Mutating a minibinder against a bacterial DUF6883 domain-containing protein

Target sequence: MYQNWNPSDPLPNAKEAEIDPRKFEEYSMKPDHPSNQGKWRGFVLLGYNVENPQSRKVAAEDVINQLRIGLESAPATQTRMSPHGIRFEVRVRIQGPNKVEGNLFTSWQIDRGRDIPKLITNWVEVYI

Starting binder sequence: DDFEEFLRAFLKLSPSFINRFFKLLAKVDDPEAAEIFEQYERGELTPEEVMRRLKEKGFLKAERDDGRRSFVFRVGGDDLRFILR

The predicted pose of the binder on its target:
């Protein structure tokens, strides 16, 4: 269990969380990524354009801005510990350009010996 | 039955959203799923018939998770969750 964190508290050190935009631009928003598993469809249903690198960059910037804001208050769930560190999951409500909403599911890891969470993966659960 | 309840809620969505939803899901590699969406595009199936055919083939299921009503679409390695309000 992570020290000084209680169940349903926000992600530890949420303000300093490391978010590599390539986790969106080159993975979850990229239809051709071999391991995408349909994640890109959720973003398109919200009205994001994921057709090319520039459009994915713009989409990722918008989603990351909403994620940054929501991380400060959204409850986190600590999941199973791994040999590499402690894992957390956070769902942050987001709204796309077409006003459709969803939960941005995010998975985070605080590496052993570190205290800053880094984004591992993400996808959208679309409200319909 | 959760599927019937969730289907009724789904069918209240606007026709334009449903069309967009199906058009997006139609981009799958599974030939049986693709045929269902092609029949919809040709006007051969109603939205209800699409959803029921997807359920019958195992591509779609109703799921209740932590109080949330949802459809899970799982085809050709794709996995996508839609939450009903």
């Amino acid at each position: 269990m992570y020290q000084n964190w209680n169940p349903s508290d926000p992600l530890p050190n949420a303000k300093e969380a490391e978010i590599d935009p390539r986790k969106f631009e080159e993975y979850s928003m990229k239809p051709d990524h071999p391991s995408n598993q349909g994640k890109w469809r959720g973003f398109v249903l919200l009205g994001y354009n994921v057709e090319n690198p520039q459009s994915r960059k713009v989409a990722a910037e918008d989603v990351i801005n909403q994620l940054r804001i929501g991380l400060e208050s959204a409850p986190a769930t600590q999941t199973r510990m791994s040999p590499h560190g402690i894992r957390f999951e956070v769902r942050v409500r987001i709204q796309g350009p077409n006003k459709v909403e969803g939960n941005l599911f995010t998975s985070w890891q605080i590496d052993r010996g570190r205290d800053i969470p880094k984004l591992i993966t993400n996808w959208v659960e679309v409200y319909i | 039955d959760d599927f019937e309840e969730f289907l009724r809620a789904f069918l209240k969505l606007s026709p334009s959203f449903i069309n967009r939803f199906f058009k997006l899901l139609a981009k799958v590699d599974d030939p049986e799923a693709a045929e269902i969406f092609e029949q919809y595009e040709r006007g051969e199936l109603t939205p209800e018939e699409v959803m029921r055919r997807l359920k019958e083939k195992g591509f779609l299921k109703a799921e209740r998770d932590d109080g949330r009503r949802s459809f899970v679409f799982r085809v050709g390695g794709d996995d996508l969750r839609f939450i009903l309000r």

All structures and binding outcomes here are in silico predictions from a model, not measurements.

Design 1. The binder mutations are L to V at position 24, in helix 2, and K to A at position 27, in the following loop. L24 lies against target W40, R41, V44 and L45, and both residues make backbone hydrogen bonds to R41. The design outperforms the start in silico and becomes the running best. Both bonds persist, V24 keeps all its partners but W40, and A27 now meets W40. Smaller side chains may fit this target helix better, and losing the lysine removes a positive charge near R41.

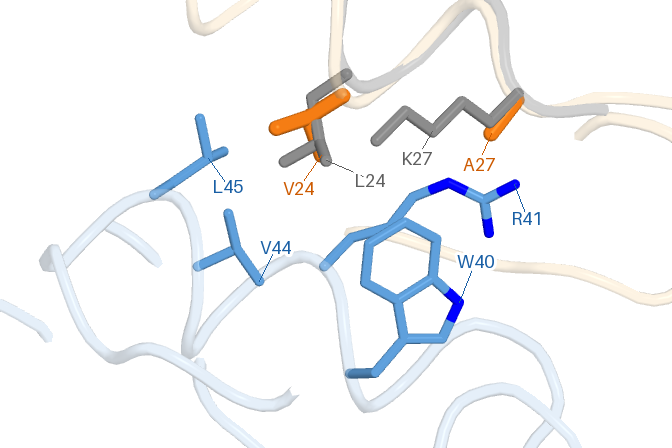
L to V at position 24 and K to A at position 27, with old side chains in gray, new ones in orange, and target W40, R41, V44 and L45 in blue. The close-ups each come from a single predicted structure, whose polar contacts are dashed; the text counts only contacts that most of the models share.

Design 2. F to I at position 6, in helix 1, comes with D to E at position 78, in strand 3. F6 touches target I128, while D78 rests against target Q37 and G38 and forms a salt bridge with R41. The pair ranks far below the running best. I6 loses touch with the target, and E78 keeps the salt bridge but sits less closely against R41. Either the lost hydrophobic contact or the longer acid could be responsible.

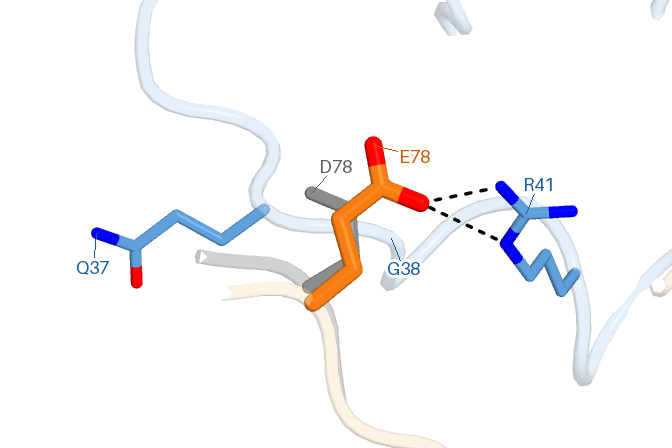
D to E at position 78, with target Q37, G38 and R41.

Design 3. The mutation is D to S at position 79, in strand 3, where the binder backbone hydrogen-bonds to the backbone of target Q37. It is predicted to improve binding and is carried forward. S79 makes the same bond, so the contacts do not explain the gain.

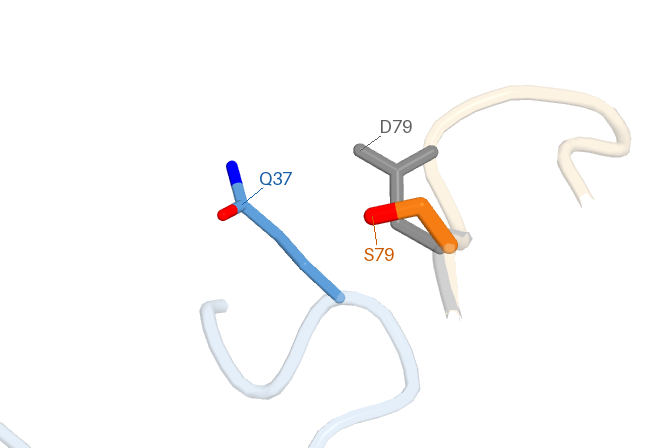
D to S at position 79, with target Q37.

Design 4. This design combines L to R at position 25, V to G at position 28 and L to P at position 80. All three old residues graze target R41, and L80, in strand 3, also brushes G42, L45, V124 and V126. It underperforms by a wide margin in silico. R25 puts a positive charge beside R41, G28 has no lasting contact, and P80 leans on R41 and L45. Binder A27 loses its hold on W40 and R41. Charge repulsion and a proline-distorted strand are both plausible causes.

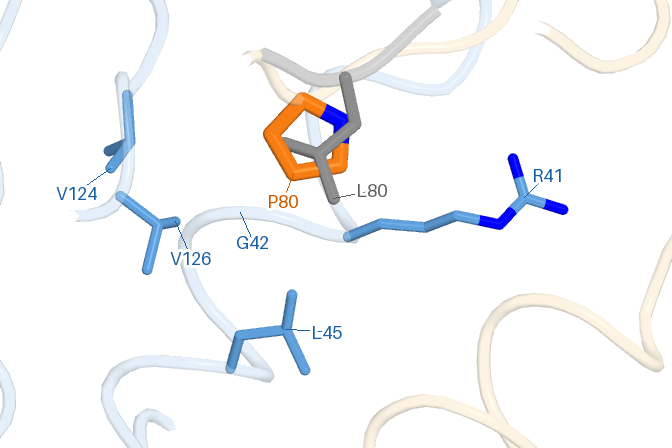
L to P at position 80, with target R41, G42, L45, V124 and V126.

Design 5. The mutations are R to L at position 20, L to Q at position 80 and I to L at position 83. R20, in helix 2, skims target V44, L45, G47 and N98, and L80 makes only its glancing contacts. I83, in strand 3, lies over target E125 and Y127 and pairs with the backbone of V126 and I128. The design ranks higher and becomes the running best. L20 and binder F17 now press on target L45, Q80 hydrogen-bonds to the backbone of target G42 and V124, and L83 keeps the isoleucine's contacts. Better cover for L45 and a polar bridge between the target's helix and strand may both help, but the credit cannot be divided.

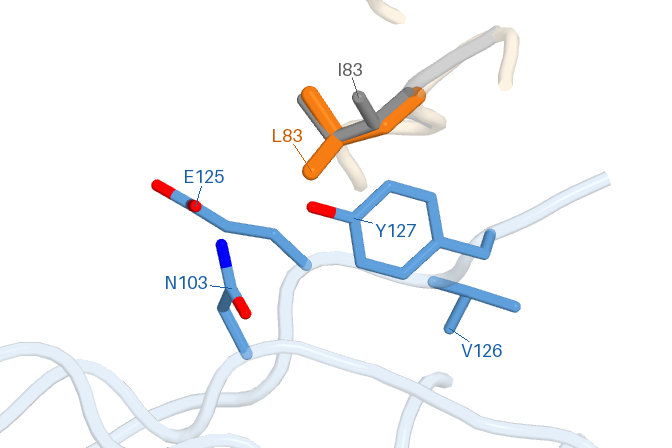
I to L at position 83, with target N103, E125, V126 and Y127.

Design 6. V to Y at position 24 accompanies R to Q at position 85. V24 now touches target W40, R41, V44 and L45. R85, the binder's last residue, forms a salt bridge with target E101, rests on Y127 and lies near the like charge of R93. Together the mutations are predicted to impair binding. Y24 keeps the backbone bond but lies against only W40 and V44, and Q85 keeps only Y127. The ring may be too bulky, or the lost salt bridge may matter.

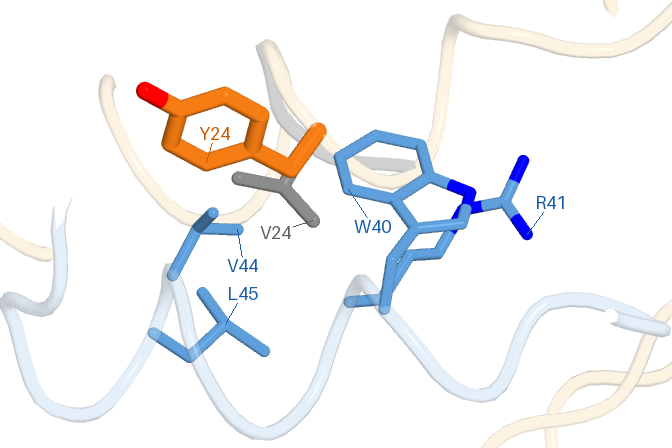
V to Y at position 24, with target W40, R41, V44 and L45.

Design 7. Both mutations fall in strand 2: R to H at position 68 and F to I at position 73. R68 forms a salt bridge with target E125, close to the positive R91, and F73 grazes target R41. This design ranks lower than the running best. Neither new residue holds a contact, and the backbone bonds from binder A27 to R41 and binder S79 to Q37 disappear. The salt bridge may be worth its nearby repulsion, or F73 may help hold the binder's shape.

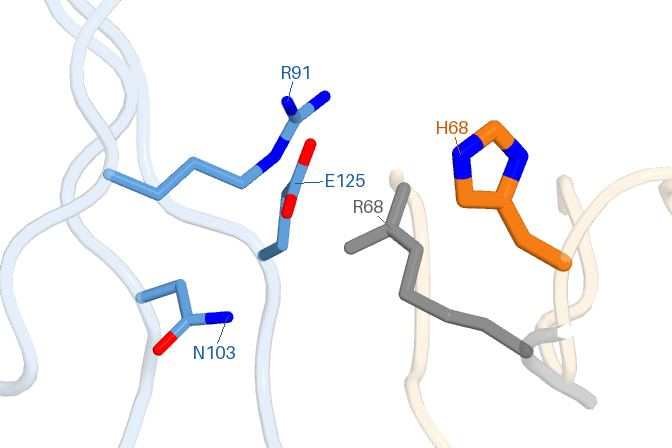
R to H at position 68, with target R91, N103 and E125.

Design 8. The mutation is F to Y at position 17, in helix 2, where the ring touches target L45 and V100. Predicted binding is essentially unchanged, and the running best stays. Y17 keeps both contacts and hydrogen-bonds to the backbone of L45, but binder L20 slips off L45. The gain and loss may cancel.

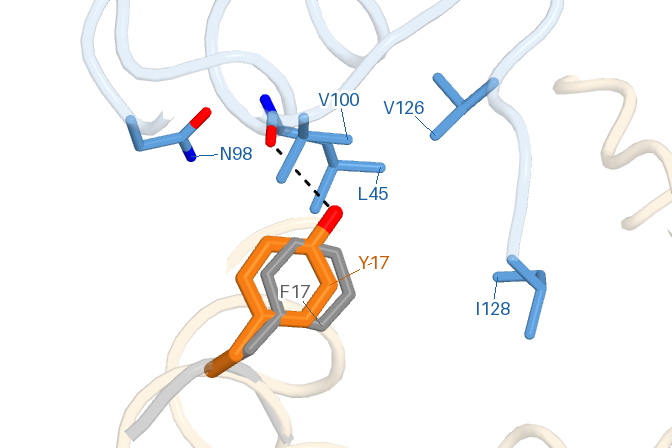
F to Y at position 17, with target L45, N98, V100, V126 and I128.

Design 9. L to Y at position 20 joins S to N at position 79 and R to N at position 85. L20 covers target L45, S79 pairs with the backbone of Q37, and R85 engages E101 and Y127. The design ranks much lower. Y20 touches V44 and L45 and hydrogen-bonds to the V44 backbone, but binder F17 loses L45. N79 keeps the backbone bond, while N85 retains only Y127. As in design 6, the E101 salt bridge is gone, which suggests it contributes, though crowding around L45 could also be costly.

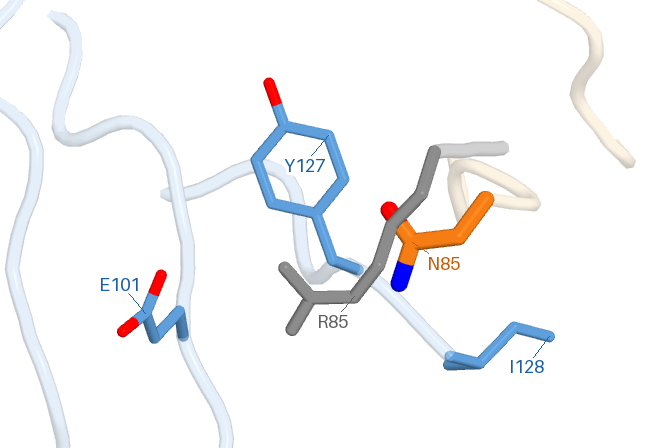
R to N at position 85, with target E101, Y127 and I128.

Design 10. The mutations are F to Y at position 21, F to L at position 82 and L to N at position 83. F21, in helix 2, touches target L45. In strand 3, F82 spans target L45, V126 and I128, and L83 covers E125 and Y127. The model predicts severely impaired binding. Y21 still meets L45, but L82 reaches only I128, and N83 keeps its backbone pairing while no longer covering E125 and Y127. Thinner hydrophobic contact along the paired strands is a likely cause.

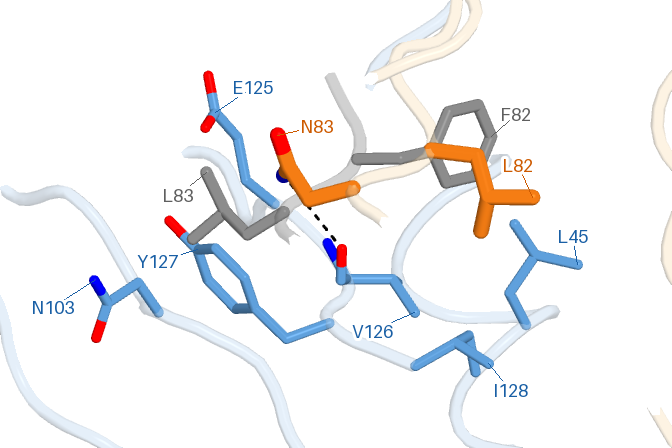
L to N at position 83 and F to L at position 82, with target L45, N103, E125, V126, Y127 and I128.

Design 11. Q to D at position 80 replaces the amide that hydrogen-bonds to the backbone of target G42 and V124. It underperforms the running best in silico. D80 instead lies against G38 and R41, forming a salt bridge with the latter, while binder R81 and F82 lose their contacts with target V126. Aspartate is shorter and cannot donate hydrogen bonds, and the new salt bridge apparently does not make up for the looser strand pairing.

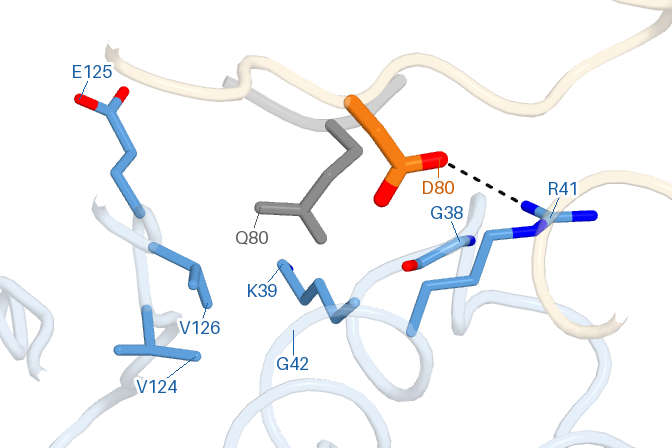
Q to D at position 80, with target G38, K39, R41, G42, V124, E125 and V126.

Design 12. V to T at position 24 is paired with V to A at position 75. V24 sits among target W40, R41, V44 and L45, while V75, in strand 2, has no regular partner on the target. The design ranks about level with the running best and is not kept. T24 reproduces the valine's contacts, and A75 stays clear of the target. Threonine has nearly the shape of valine, so shape may count for more here than strict hydrophobicity.

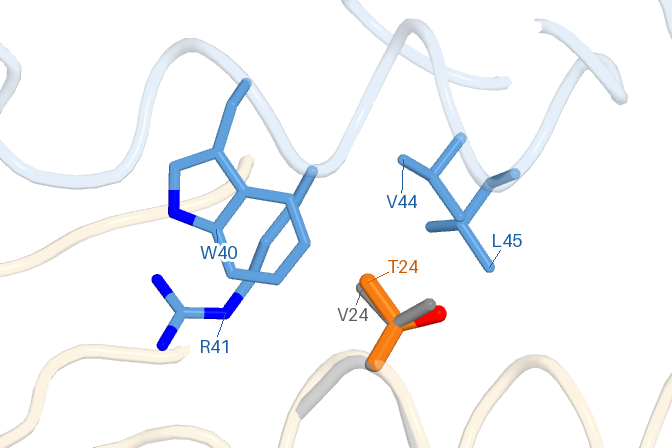
V to T at position 24, with target W40, R41, V44 and L45.

Design 13. The mutation is F to N at position 21, whose ring touches target L45. It makes little difference in silico, so the running best stands. N21 still reaches L45, binder Q80 also settles against it, and binder L84 meets target I128. With several binder residues around L45, this ring seems dispensable.

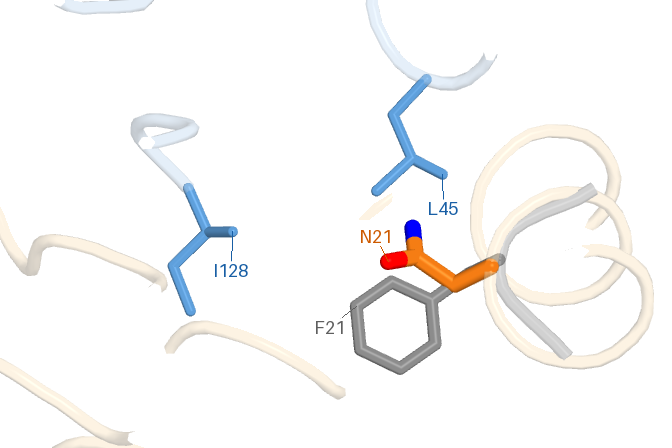
F to N at position 21, with target L45 and I128.

Design 14. L to Q at position 83 alters the side chain lying over target E125 and Y127. The mutation is predicted to impair binding. Q83 keeps those contacts and the backbone bonds to V126 and I128, so no lost contact accounts for the drop. A nonpolar side chain probably suits the face of Y127 better than an amide does.

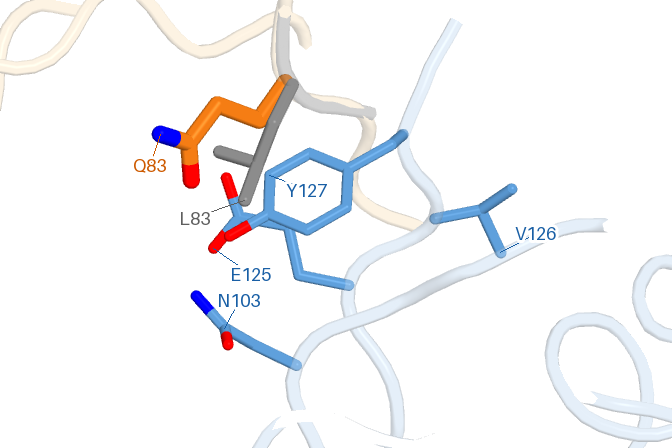
L to Q at position 83, with target N103, E125, V126 and Y127.

Design 15. F to L at position 21 comes with D to R at position 78. F21 touches target L45, and D78 contacts target Q37, hydrogen-bonds to the G38 backbone and forms a salt bridge with R41. In silico, this design falls far short of the running best. L21 keeps L45, but R78 touches only Q37, and binder S79 loses its backbone bond. Since position 21 tolerates asparagine, the charge reversal near R41 is the likelier cause.

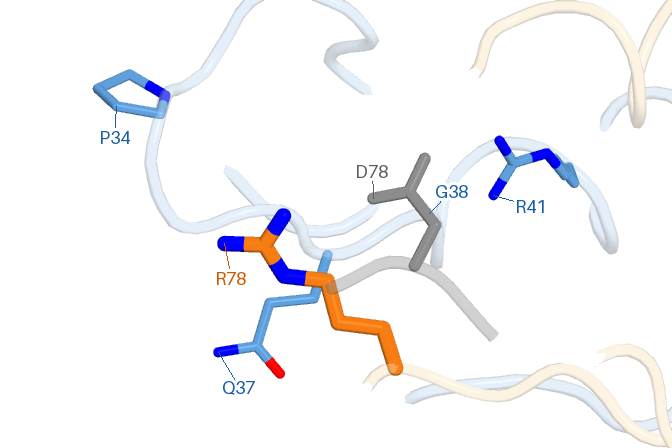
D to R at position 78, with target P34, Q37, G38 and R41.

Design 16. The mutations are F to M at position 73 and L to I at position 83, the latter restoring the starting residue. F73 brushes target R41, and L83 covers target E125 and Y127. The design ranks lower. I83 matches the leucine's contacts, M73 stays off the target, and binder V24 and A27 lose their backbone bonds to R41. The A27 bond also vanishes in design 7, so F73 may help position this stretch, though a preference for leucine at 83 is possible too.

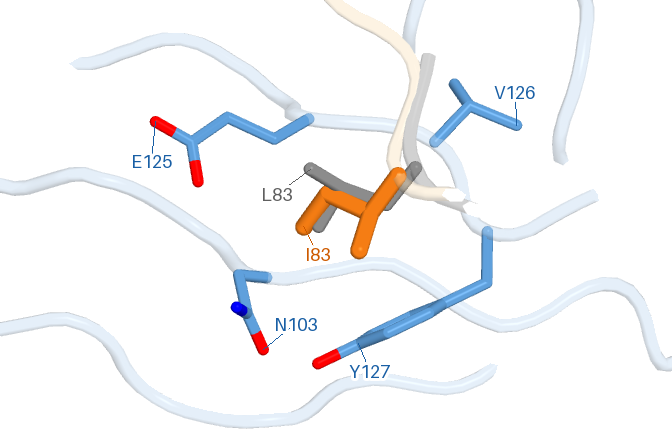
L to I at position 83, with target N103, E125, V126 and Y127.

Design 17. This design combines F to P at position 17, V to A at position 24 and D to P at position 78. F17 touches target L45 and V100, V24 sits against the target helix, and D78 engages Q37, G38 and R41. It underperforms drastically in silico. The model cannot place the binder reliably, so new contacts cannot be read. Prolines in helix 2 and strand 3 may disrupt the fold, and the acid that pairs with R41 is gone.

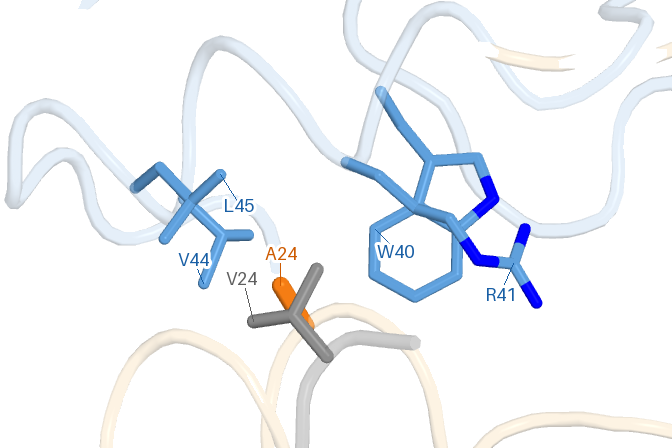
V to A at position 24, with target W40, R41, V44 and L45.

Design 18. R to V at position 68 is combined with Q to M at position 80 and L to N at position 83. R68 forms the salt bridge with target E125, Q80 links the backbone of G42 and V124, and L83 covers E125 and Y127. The predicted loss of binding is large. V68 is out of contact, M80 trades the hydrogen bonds for contact with R41 and L45, and N83 keeps Y127 and its backbone pairing but loses E125. As in design 11, binder R81 and F82 release target V126, suggesting that Q80 steadies the strand, although all three mutations may contribute.

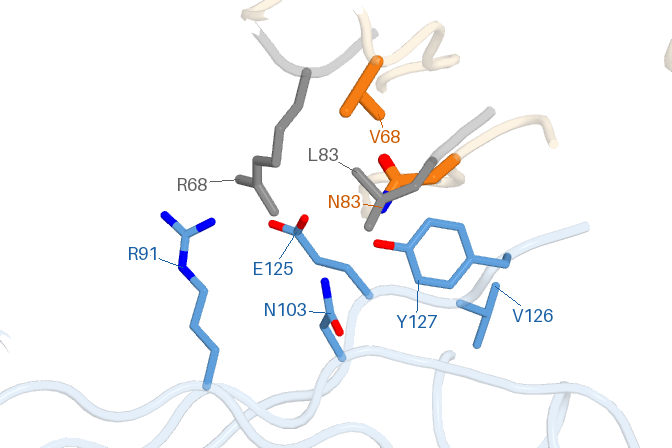
L to N at position 83 and R to V at position 68, with target R91, N103, E125, V126 and Y127.

The overall best is design 5, which carries L20, V24, A27, S79, Q80 and L83. It ranks far higher than the start, and its interface is predicted with confidence.

Final binder sequence: DDFEEFLRAFLKLSPSFINLFFKVLAAVDDPEAAEIFEQYERGELTPEEVMRRLKEKGFLKAERDDGRRSFVFRVGGDSQRFLLR

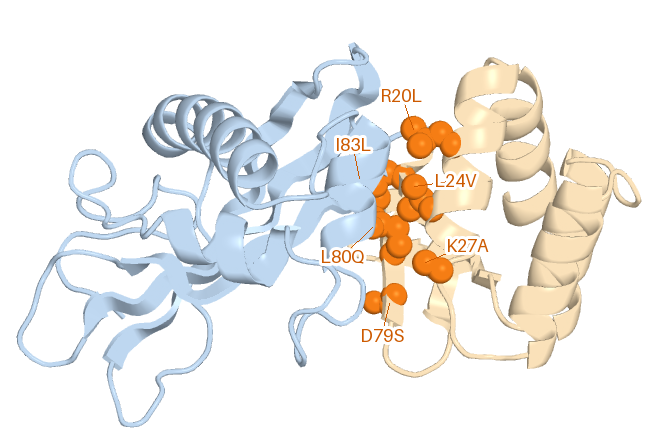
The whole final complex, with the target in pale blue, the binder in pale orange and side chains that differ from the start as orange spheres.

For this target, the predictions favor a binder strand that pairs with the backbone of target V126 and I128 while a binder helix covers the target helix around L45. Along the strand, they favor glutamine at position 80 to bridge target G42 and V124, and a nonpolar residue such as leucine at 83 over Y127. Both preferences have support from single mutations, as does serine over aspartate at 79. A large hydrophobic side chain at 82, spanning target L45, V126 and I128, also appears useful.

On the binder's helical side, the favored arrangement has an aromatic ring at 17, leucine at 20, compact valine or threonine at 24 and alanine at 27, while position 21 is more forgiving. Charge pairs complete the modelled interface: binder D78 with target R41, R68 with E125 and R85 with E101. These, like keeping binder F73, rest on designs with several mutations and are less certain. The predictions argue against positive charges near target R41, prolines in the binder's contacting helix or strand, aspartate at 80 and polar amides at 83.